The target was a bacterial HPt (histidine-containing phosphotransfer) domain-containing protein.

Target sequence: MTLDDLIAFGANVDEGLSRCMNNETFYLRLVESLKGEKGFESLQTAIAAGDLDAAFEAAHALKGVLGNLSITPLYEPVSEITELLRVKQDANYPALVDAIMLKWNEFLAL

Starting nanobody (VHH) binder, numbered sequentially along the chain: EVQLVESGGGLVQTGGSLRLSCTASGSLSSLFSMGWYRQVPGTQYELVAGISNGDITGYEDSVKGRFTISRDNAKNTLYLQMNSLKPEDTGMYYCAGTEPNSSGISWGQGTQVTVSS

Backbone model:
């Protein structure tokens, strides 16, 4: 993938670069390594099983990595579901996860 | 704010080795990314090697296979092992690090590396 691909996806690449020593190659290696992330599948599985504790653990870990790389279209909905799961608030968790997974599949195609 | 202190620079002959060290005032494990910059005379600063908190590494093309970045969280120290040194590696080497969800880079004061022919 390229920086232009990430900009078109909606990532804040200036912010992400600042956390990766302002080095494009290093930033892109870290973002490419995100494609191997298992947390999205773990979150989806946990929500399907109704295991809100496992779902929180998955979402919280994803929020950290997405925030540091400034992958805003994934960070924002993952941050939202993380806070709902933290307090186990009533929410349509399957719908929230479905929206996250659609964005995740778009990211994987970059 | 993290403070970084470099050591290990010096004069070495072509083909020789040096190991640079960088210690942090806080915990090195709290940084998101860290690395080594250099300024070779007549050039701009460039990232020589970087390492993330998940141990993903990146190297500048001219040092691949010769330099190795690593960290030792127990000693709170970042390392740069430099092998097969060349005169073009001569320059000022800086340790650098970033904190999670911050846009700022913390820099050390630098350590000089001089490679003689």
């Amino acid at each position: 993938m390229t920086l232009d691909d990430l900009i078109a996806f909606g990532a804040n690449v200036d912010e992400g670069l600042s956390r990766c020593m302002n080095n494009e190659t290093f930033y892109l290696r870290l973002v490419e390594s995100l494609k191997g992330e298992k947390g999205f599948e773990s979150l989806q599985t946990a929500i399907a099983a109704g295991d809100l504790d496992a779902a929180f653990e998955a979402a919280h870990a994803l929020k950290g990595v997405l925030g540091n790389l400034s992958i805003t279209p994934l960070y924002e909905p993952v941050s939202e579901i993380t806070e709902l799961l933290r307090v186990k608030q009533d929410a349509n968790y399957p719908a929230l996860v479905d929206a996250i997974m659609l964005k995740w599949n778009e990211f994987l195609a970059l | 704010e993290v403070q970084l202190v470099e050591s290990g620079g010096g004069l070495v002959q072509t083909g020789g080795s040096l190991r640079l060290s960088c210690t942090a005032s806080g915990s090195l494990s709290s940084l998101f990314s860290m690395g080594w910059y250099r300024q070779v005379p007549g050039t701009q600063y460039e990232l020589v090697a970087g390492i993330s908190n998940g141990d993903i590494t990146g190297y500048e093309d001219s040092v691949k296979g010769r330099f190795t970045i690593s960290r030792d969280n127990a000693k709170n120290t970042l390392y740069l092992q430099m092998n097969s040194l060349k005169p073009e590696d001569t320059g000022m080497y800086y340790c650098a690090g970033t904190e999670p969800n911050s846009s700022g880079i913390s820099w050390g004061q630098g350590t000089q590396v001089t490679v003689s022919s």

All structures and binding outcomes described here came from computation rather than experiment.

## Design 1: position 32

The variant with F to S at position 32 was predicted to bind the target worse than the starting design. In CDR1, F32 had rested against target R19, L30, N68 and L69, whereas the serine variant could not be placed reliably. The aromatic ring probably anchored the loop.

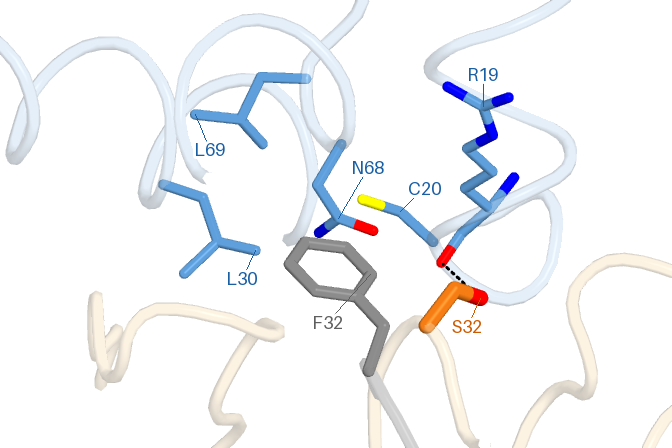
F to S at position 32, with the old side chain gray, the new one orange, and target R19, L30, N68 and L69 blue. Here and below, any dashes link polar atoms that lie close in one sampled model; the text counts only contacts that most of the models share.

## Design 2: position 101

With N to M at position 101, the binder gained substantially in predicted affinity. This CDR3 residue kept its backbone hydrogen bond to target N68, added one to target R19, and now packed against target G67 and N68. The flexible, nonpolar methionine seemed to cover this helical surface better than asparagine. This design became the running best.

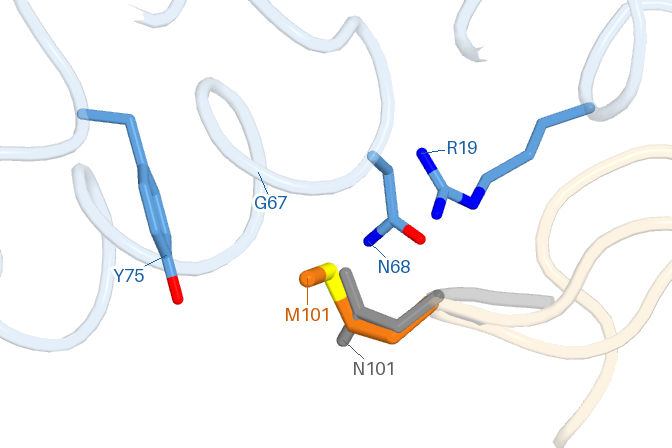
N to M at position 101, with target R19, G67, N68 and Y75.

## Design 3: position 57

When T to H at position 57 was introduced, the modelled complex was weaker than that of the running best. Either residue bonded to target R29 through the CDR2 backbone, so the contacts did not explain the loss.

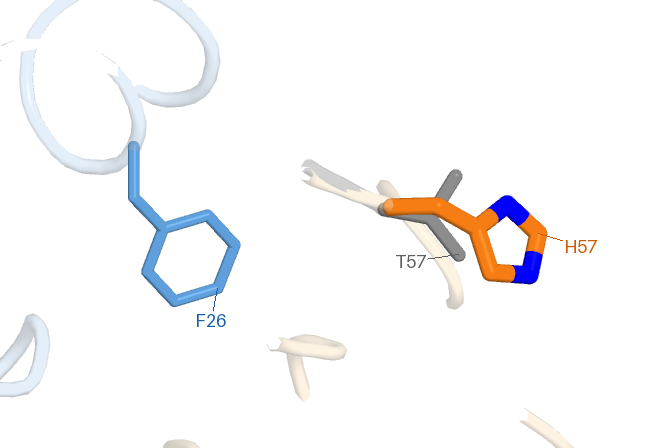
T to H at position 57, with target F26.

## Design 4: position 56

The variant with I to G at position 56 was predicted to bind far worse. I56 in CDR2 had packed against target L30 and S33, while glycine only grazed target F26 and L30. Binder F32 also lost target L30, and binder K64 came near the similarly charged target R29. Lost hydrophobic packing was the likely cause, perhaps compounded by repulsion.

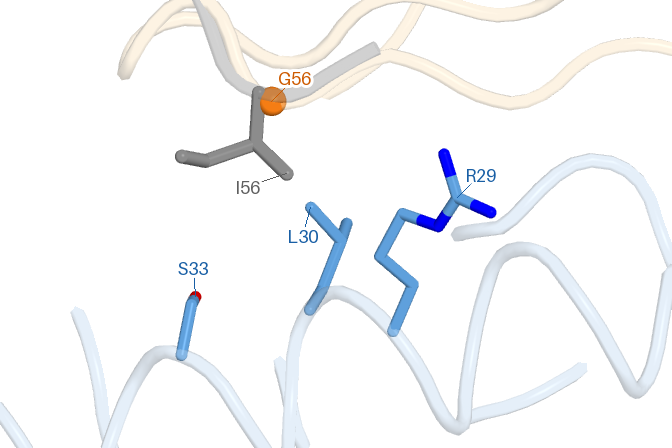
I to G at position 56, with target R29, L30 and S33.

## Design 5: position 96

With A to M at position 96, the binder lost much of its predicted affinity. Both residues touched target M21 from the base of CDR3, but after the substitution binder I105 lost M21 and binder L47 lost target F26. The longer side chain appeared to crowd an already occupied space.

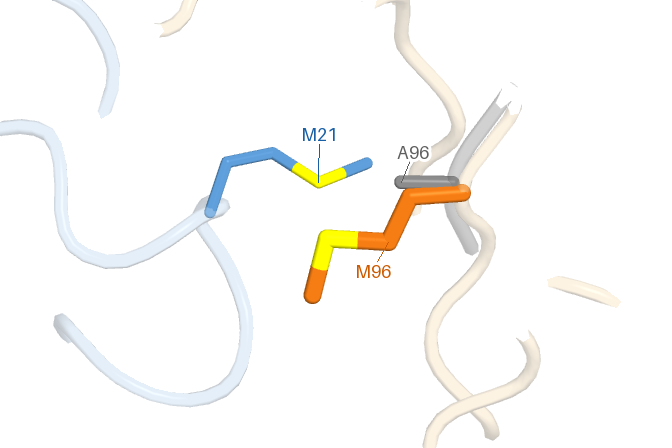
A to M at position 96, with target M21.

## Design 6: position 33

When S to I at position 33 was introduced into the binder, the computed complex was far weaker. Isoleucine kept this CDR1 position against target F26 and reached target M21, but gave up serine's hydrogen bond to the backbone of target R19. Binder F32 lost target L30 and L69, and binder S52 also lost L30, suggesting that the added bulk displaced its neighbours.

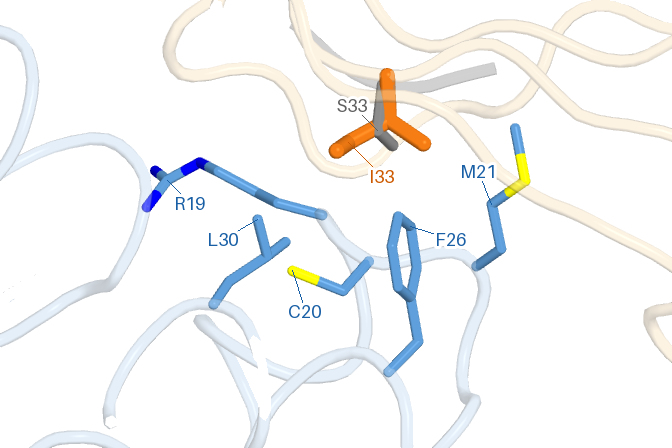
S to I at position 33, with target R19, M21, F26 and L30.

## Design 7: position 100

The variant with P to R at position 100 was predicted to bind worse. Both residues made only marginal contact with target N68, leaving no clear explanation at the interface. Proline's rigidity may have helped to shape CDR3.

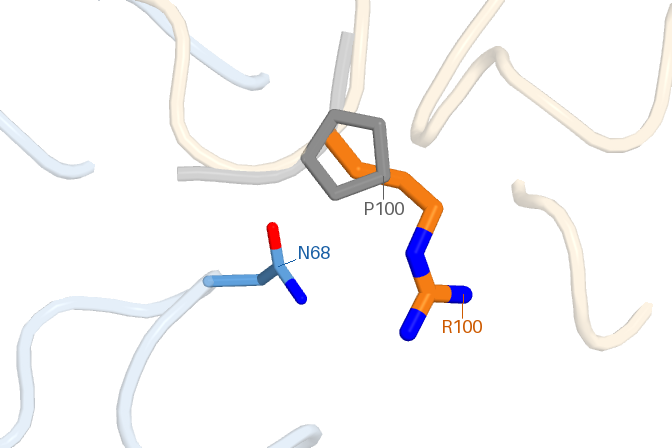
P to R at position 100, with target N68.

## Design 8: position 98

With T to I at position 98, the binder lost predicted affinity. Isoleucine preserved the CDR3 packing against target R19 and M21, but lacked the hydroxyl to bond with the R19 backbone. Binder I105 also lost target M21, so either the missing bond or the extra size could have been responsible.

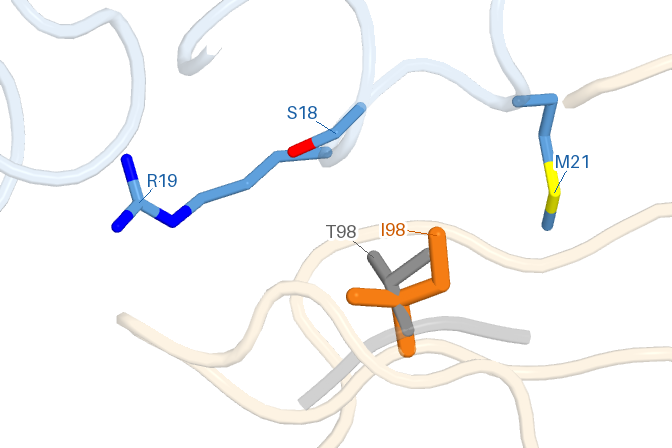
T to I at position 98, with target S18, R19 and M21.

## Design 9: position 104

When G to T at position 104 was introduced, the modelled complex was about as tight as before. Glycine had brushed target S18, and threonine found no lasting partner. Binder M101 gained packing against target R19 while binder S102 lost its backbone bond to that residue, changes that may have cancelled. The substitution was not kept.

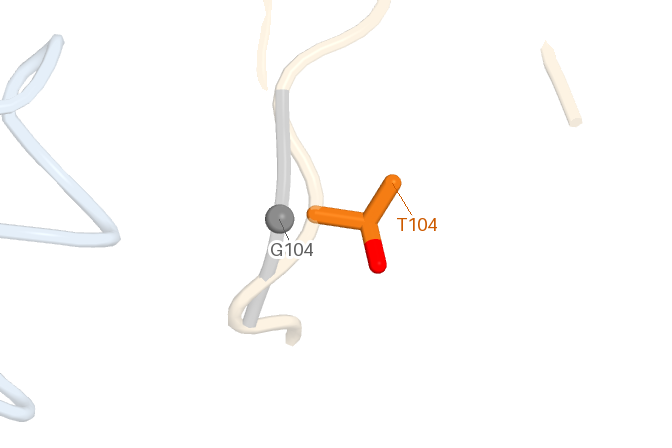
G to T at position 104, with no target residue near enough to be drawn.

## Design 10: positions 35 and 58

The variant with G to H at position 35 and G to V at position 58 was predicted to bind far worse. Where the glycines had scarcely reached the target, H35 met target M21 and F26, and V58 also met F26. Binder M101 gained target Y75 and binder W107 gained M21, but binder L47 lost M21 and F26, and binder F32 lost target L69. Crowding was plausible, although neither substitution could be blamed alone.

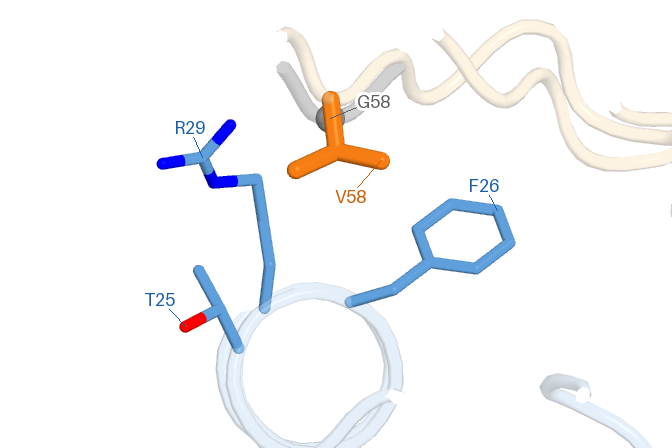
G to V at position 58, with target T25, F26 and R29.

## Design 11: positions 51 and 104

With I to F at position 51 and G to Y at position 104, predicted affinity fell sharply. Residue 51 remained at the fringe of target F26, and Y104 held no stable contact. Binder S103 gained a hydrogen bond to target S18, but target R19 lost its packing with binder T98 and its bond to the binder S102 backbone. Either aromatic residue might have acted indirectly, by shifting the loops.

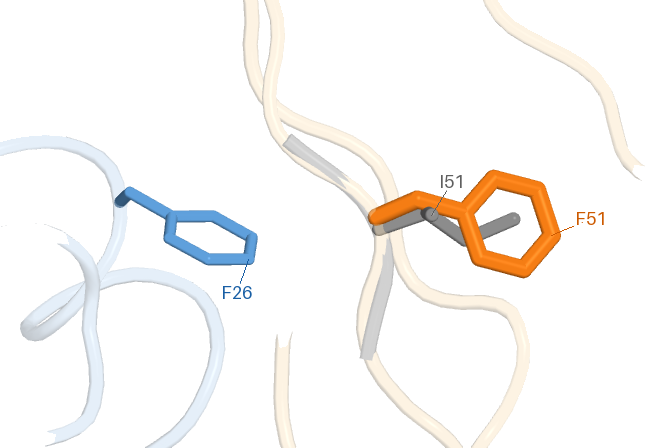
I to F at position 51, with target F26.

## Design 12: positions 33 and 98

When S to V at position 33 and T to V at position 98 were introduced together, the predicted complex was tighter. Both binder positions gave up hydrogen bonds to the backbone of target R19. V33 packed against target M21 as well as F26, while V98 retained R19 but not M21. Binder F32 exchanged target L30 for C20, and binder M101 gained packing against R19.

Since isoleucine had fared worse at each position, the smaller valines probably supplied nonpolar surface without crowding, although their separate contributions were unresolved. Both joined M101 in the running best.

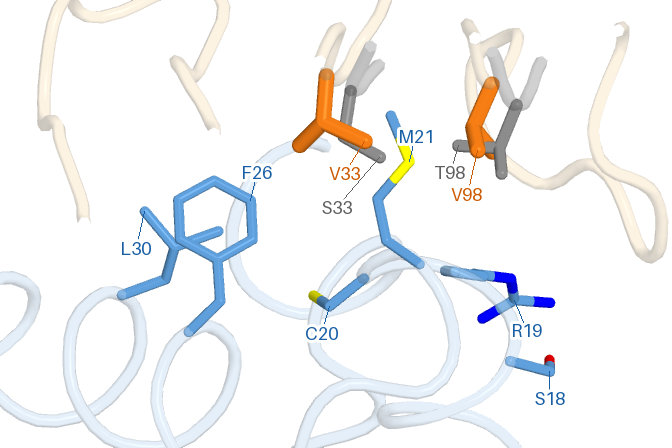
S to V at position 33 and T to V at position 98, with target R19, C20, M21 and F26.

## Design 13: position 32

The variant with F to L at position 32 was predicted to bind far worse than the new running best. F32 had lain against target R19, C20, N68 and L69, and no dependable arrangement emerged with leucine. Taken with the serine result, this suggested that the site needed the broad, flat ring as well as hydrophobicity.

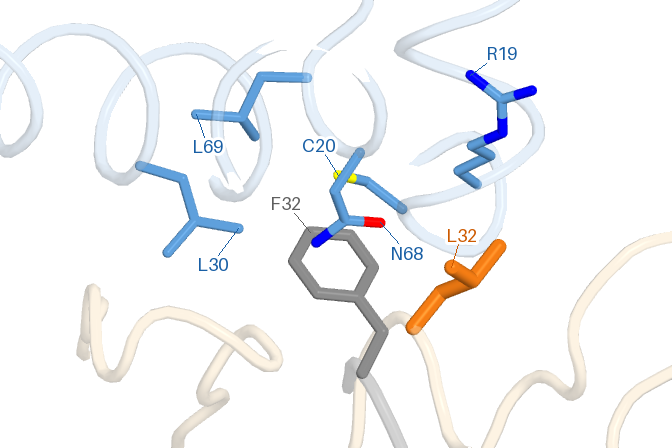
F to L at position 32, with target R19, C20, N68 and L69.

## Design 14: position 98

With V to L at position 98, the binder lost computed affinity. Leucine reached target M21 in addition to R19, but binder L47, M101 and I105 lost their packing against target F26, R19 and M21, respectively. As with isoleucine, a larger residue here seemed to fit at its neighbours' expense.

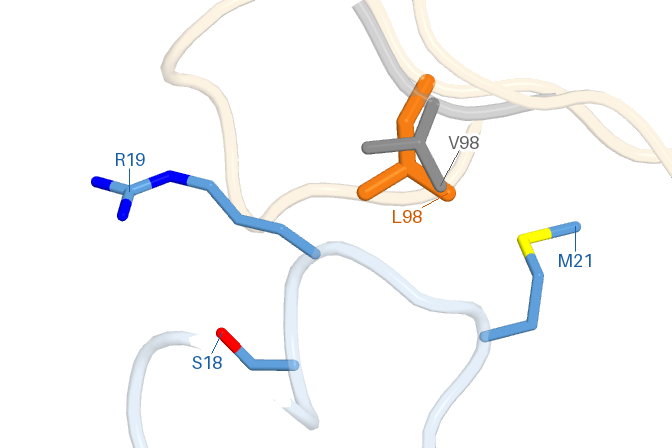
V to L at position 98, with target S18, R19 and M21.

## Design 15: position 58

When G to Y at position 58 was introduced, the modelled complex was tighter. Glycine had only skimmed target F26 and R29, whereas tyrosine lay against target N23, T25 and F26 and formed a hydrogen bond with N23. Its ring and hydroxyl apparently suited this partly polar patch beside CDR2, and no other contact was lost. Y58 was carried into the running best.

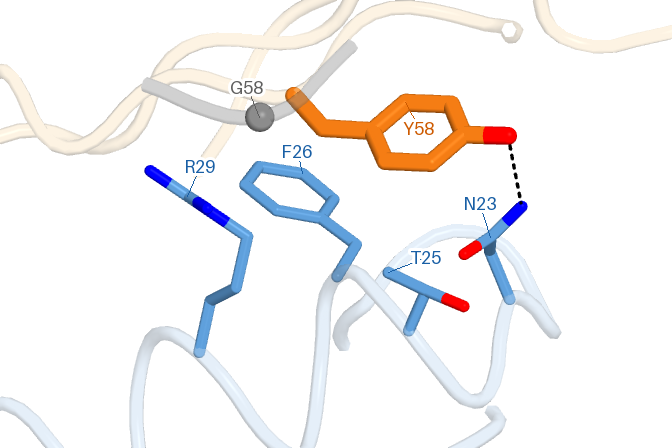
G to Y at position 58, with target N23, T25, F26 and R29.

## Design 16: position 103

The variant with S to T at position 103 was predicted to bind about as well. Serine had made glancing contact with target S18 and threonine made none that persisted, consistent with a peripheral CDR3 position. The running best was unchanged.

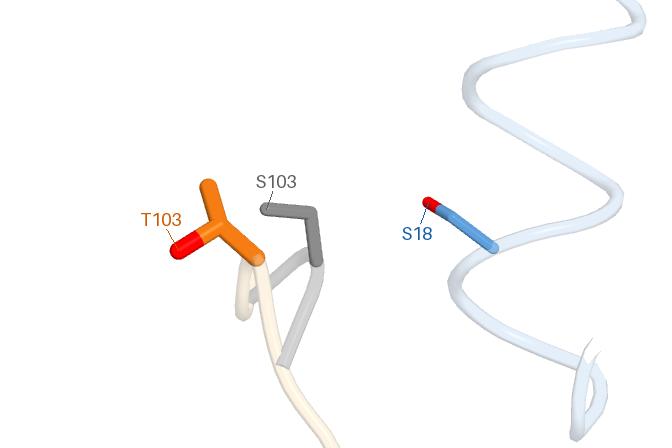
S to T at position 103, with target S18.

## Design 17: position 35

With G to M at position 35, the binder lost predicted affinity. Methionine reached target C20 and F26, and binder M101 and W107 gained target Y75 and M21, respectively. However, binder F32 lost C20, binder V33 lost M21, and framework Y37 lost its hydrogen bond to the M21 backbone. Glycine probably left room for the target loop, a reading also compatible with the earlier design containing H35.

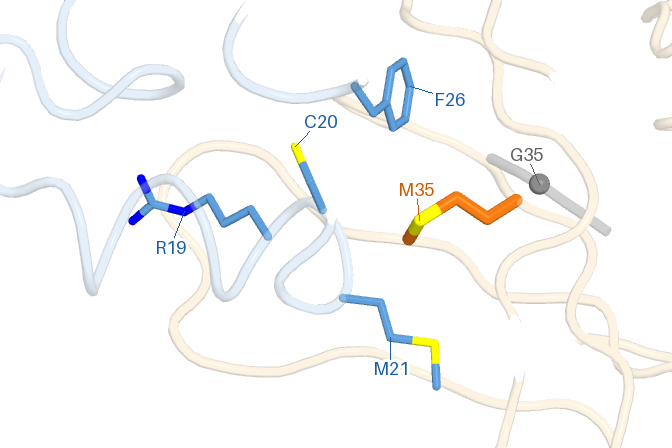
G to M at position 35, with target C20, M21 and F26.

## Design 18: positions 32 and 96

When F to I at position 32 and A to E at position 96 were introduced, the computed complex was far weaker. I32 kept target R19 and N68 but lost C20 and L69. E96 pressed against target M21, which alanine had only brushed in the running best. Binder I105 lost M21, and binder M101 and S102 lost their backbone bonds to R19. Removing the ring and placing a charge beside a nonpolar residue were both plausible causes.

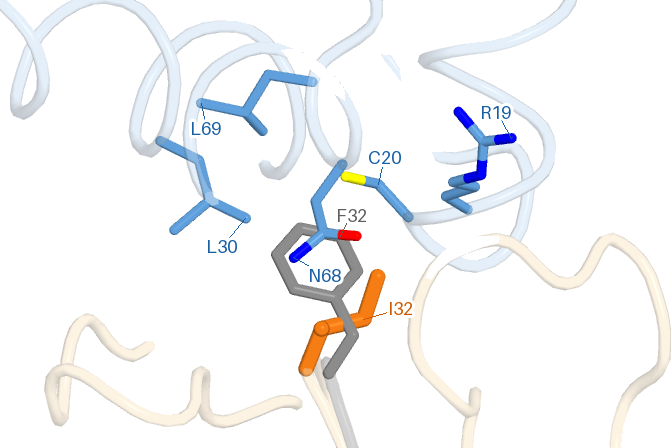
F to I at position 32, with target R19, C20, N68 and L69.

## The final design and the target's preferences

Design 15 was the best overall and was predicted to bind far better than the starting nanobody, with a confidently modelled interface. It combined S to V at position 33, G to Y at position 58, T to V at position 98 and N to M at position 101.

Final sequence: EVQLVESGGGLVQTGGSLRLSCTASGSLSSLFVMGWYRQVPGTQYELVAGISNGDITYYEDSVKGRFTISRDNAKNTLYLQMNSLKPEDTGMYYCAGVEPMSSGISWGQGTQVTVSS

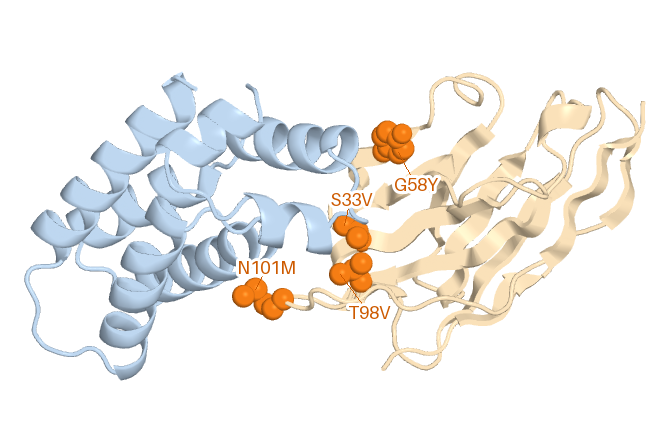
The final complex, with the target pale blue, the binder pale orange and the side chains that differ from the start as orange spheres.

The predictions favored large binder side chains where the target had room for them: phenylalanine at 32 against target R19, C20, N68 and L69, methionine at 101 over target R19, G67 and N68, isoleucine at 56 against target L30 and S33, and tyrosine at 58 beside target N23, T25 and F26. Hydrogen bonds from binder Y37 and the backbones of binder T57, M101 and S102 accompanied this packing.

Around target M21, which binder Y37, L47 and I105 already contacted, the predictions favored compact residues: paired valines at 33 and 98, glycine at 35 and alanine at 96. Threonine at 103 or 104 offered no predicted benefit. The changes to avoid, on this computed evidence, were removing the binder's F32 ring or I56 side chain, placing histidine at 57 or arginine at 100, and adding further bulk near target M21, where larger residues repeatedly cost existing contacts.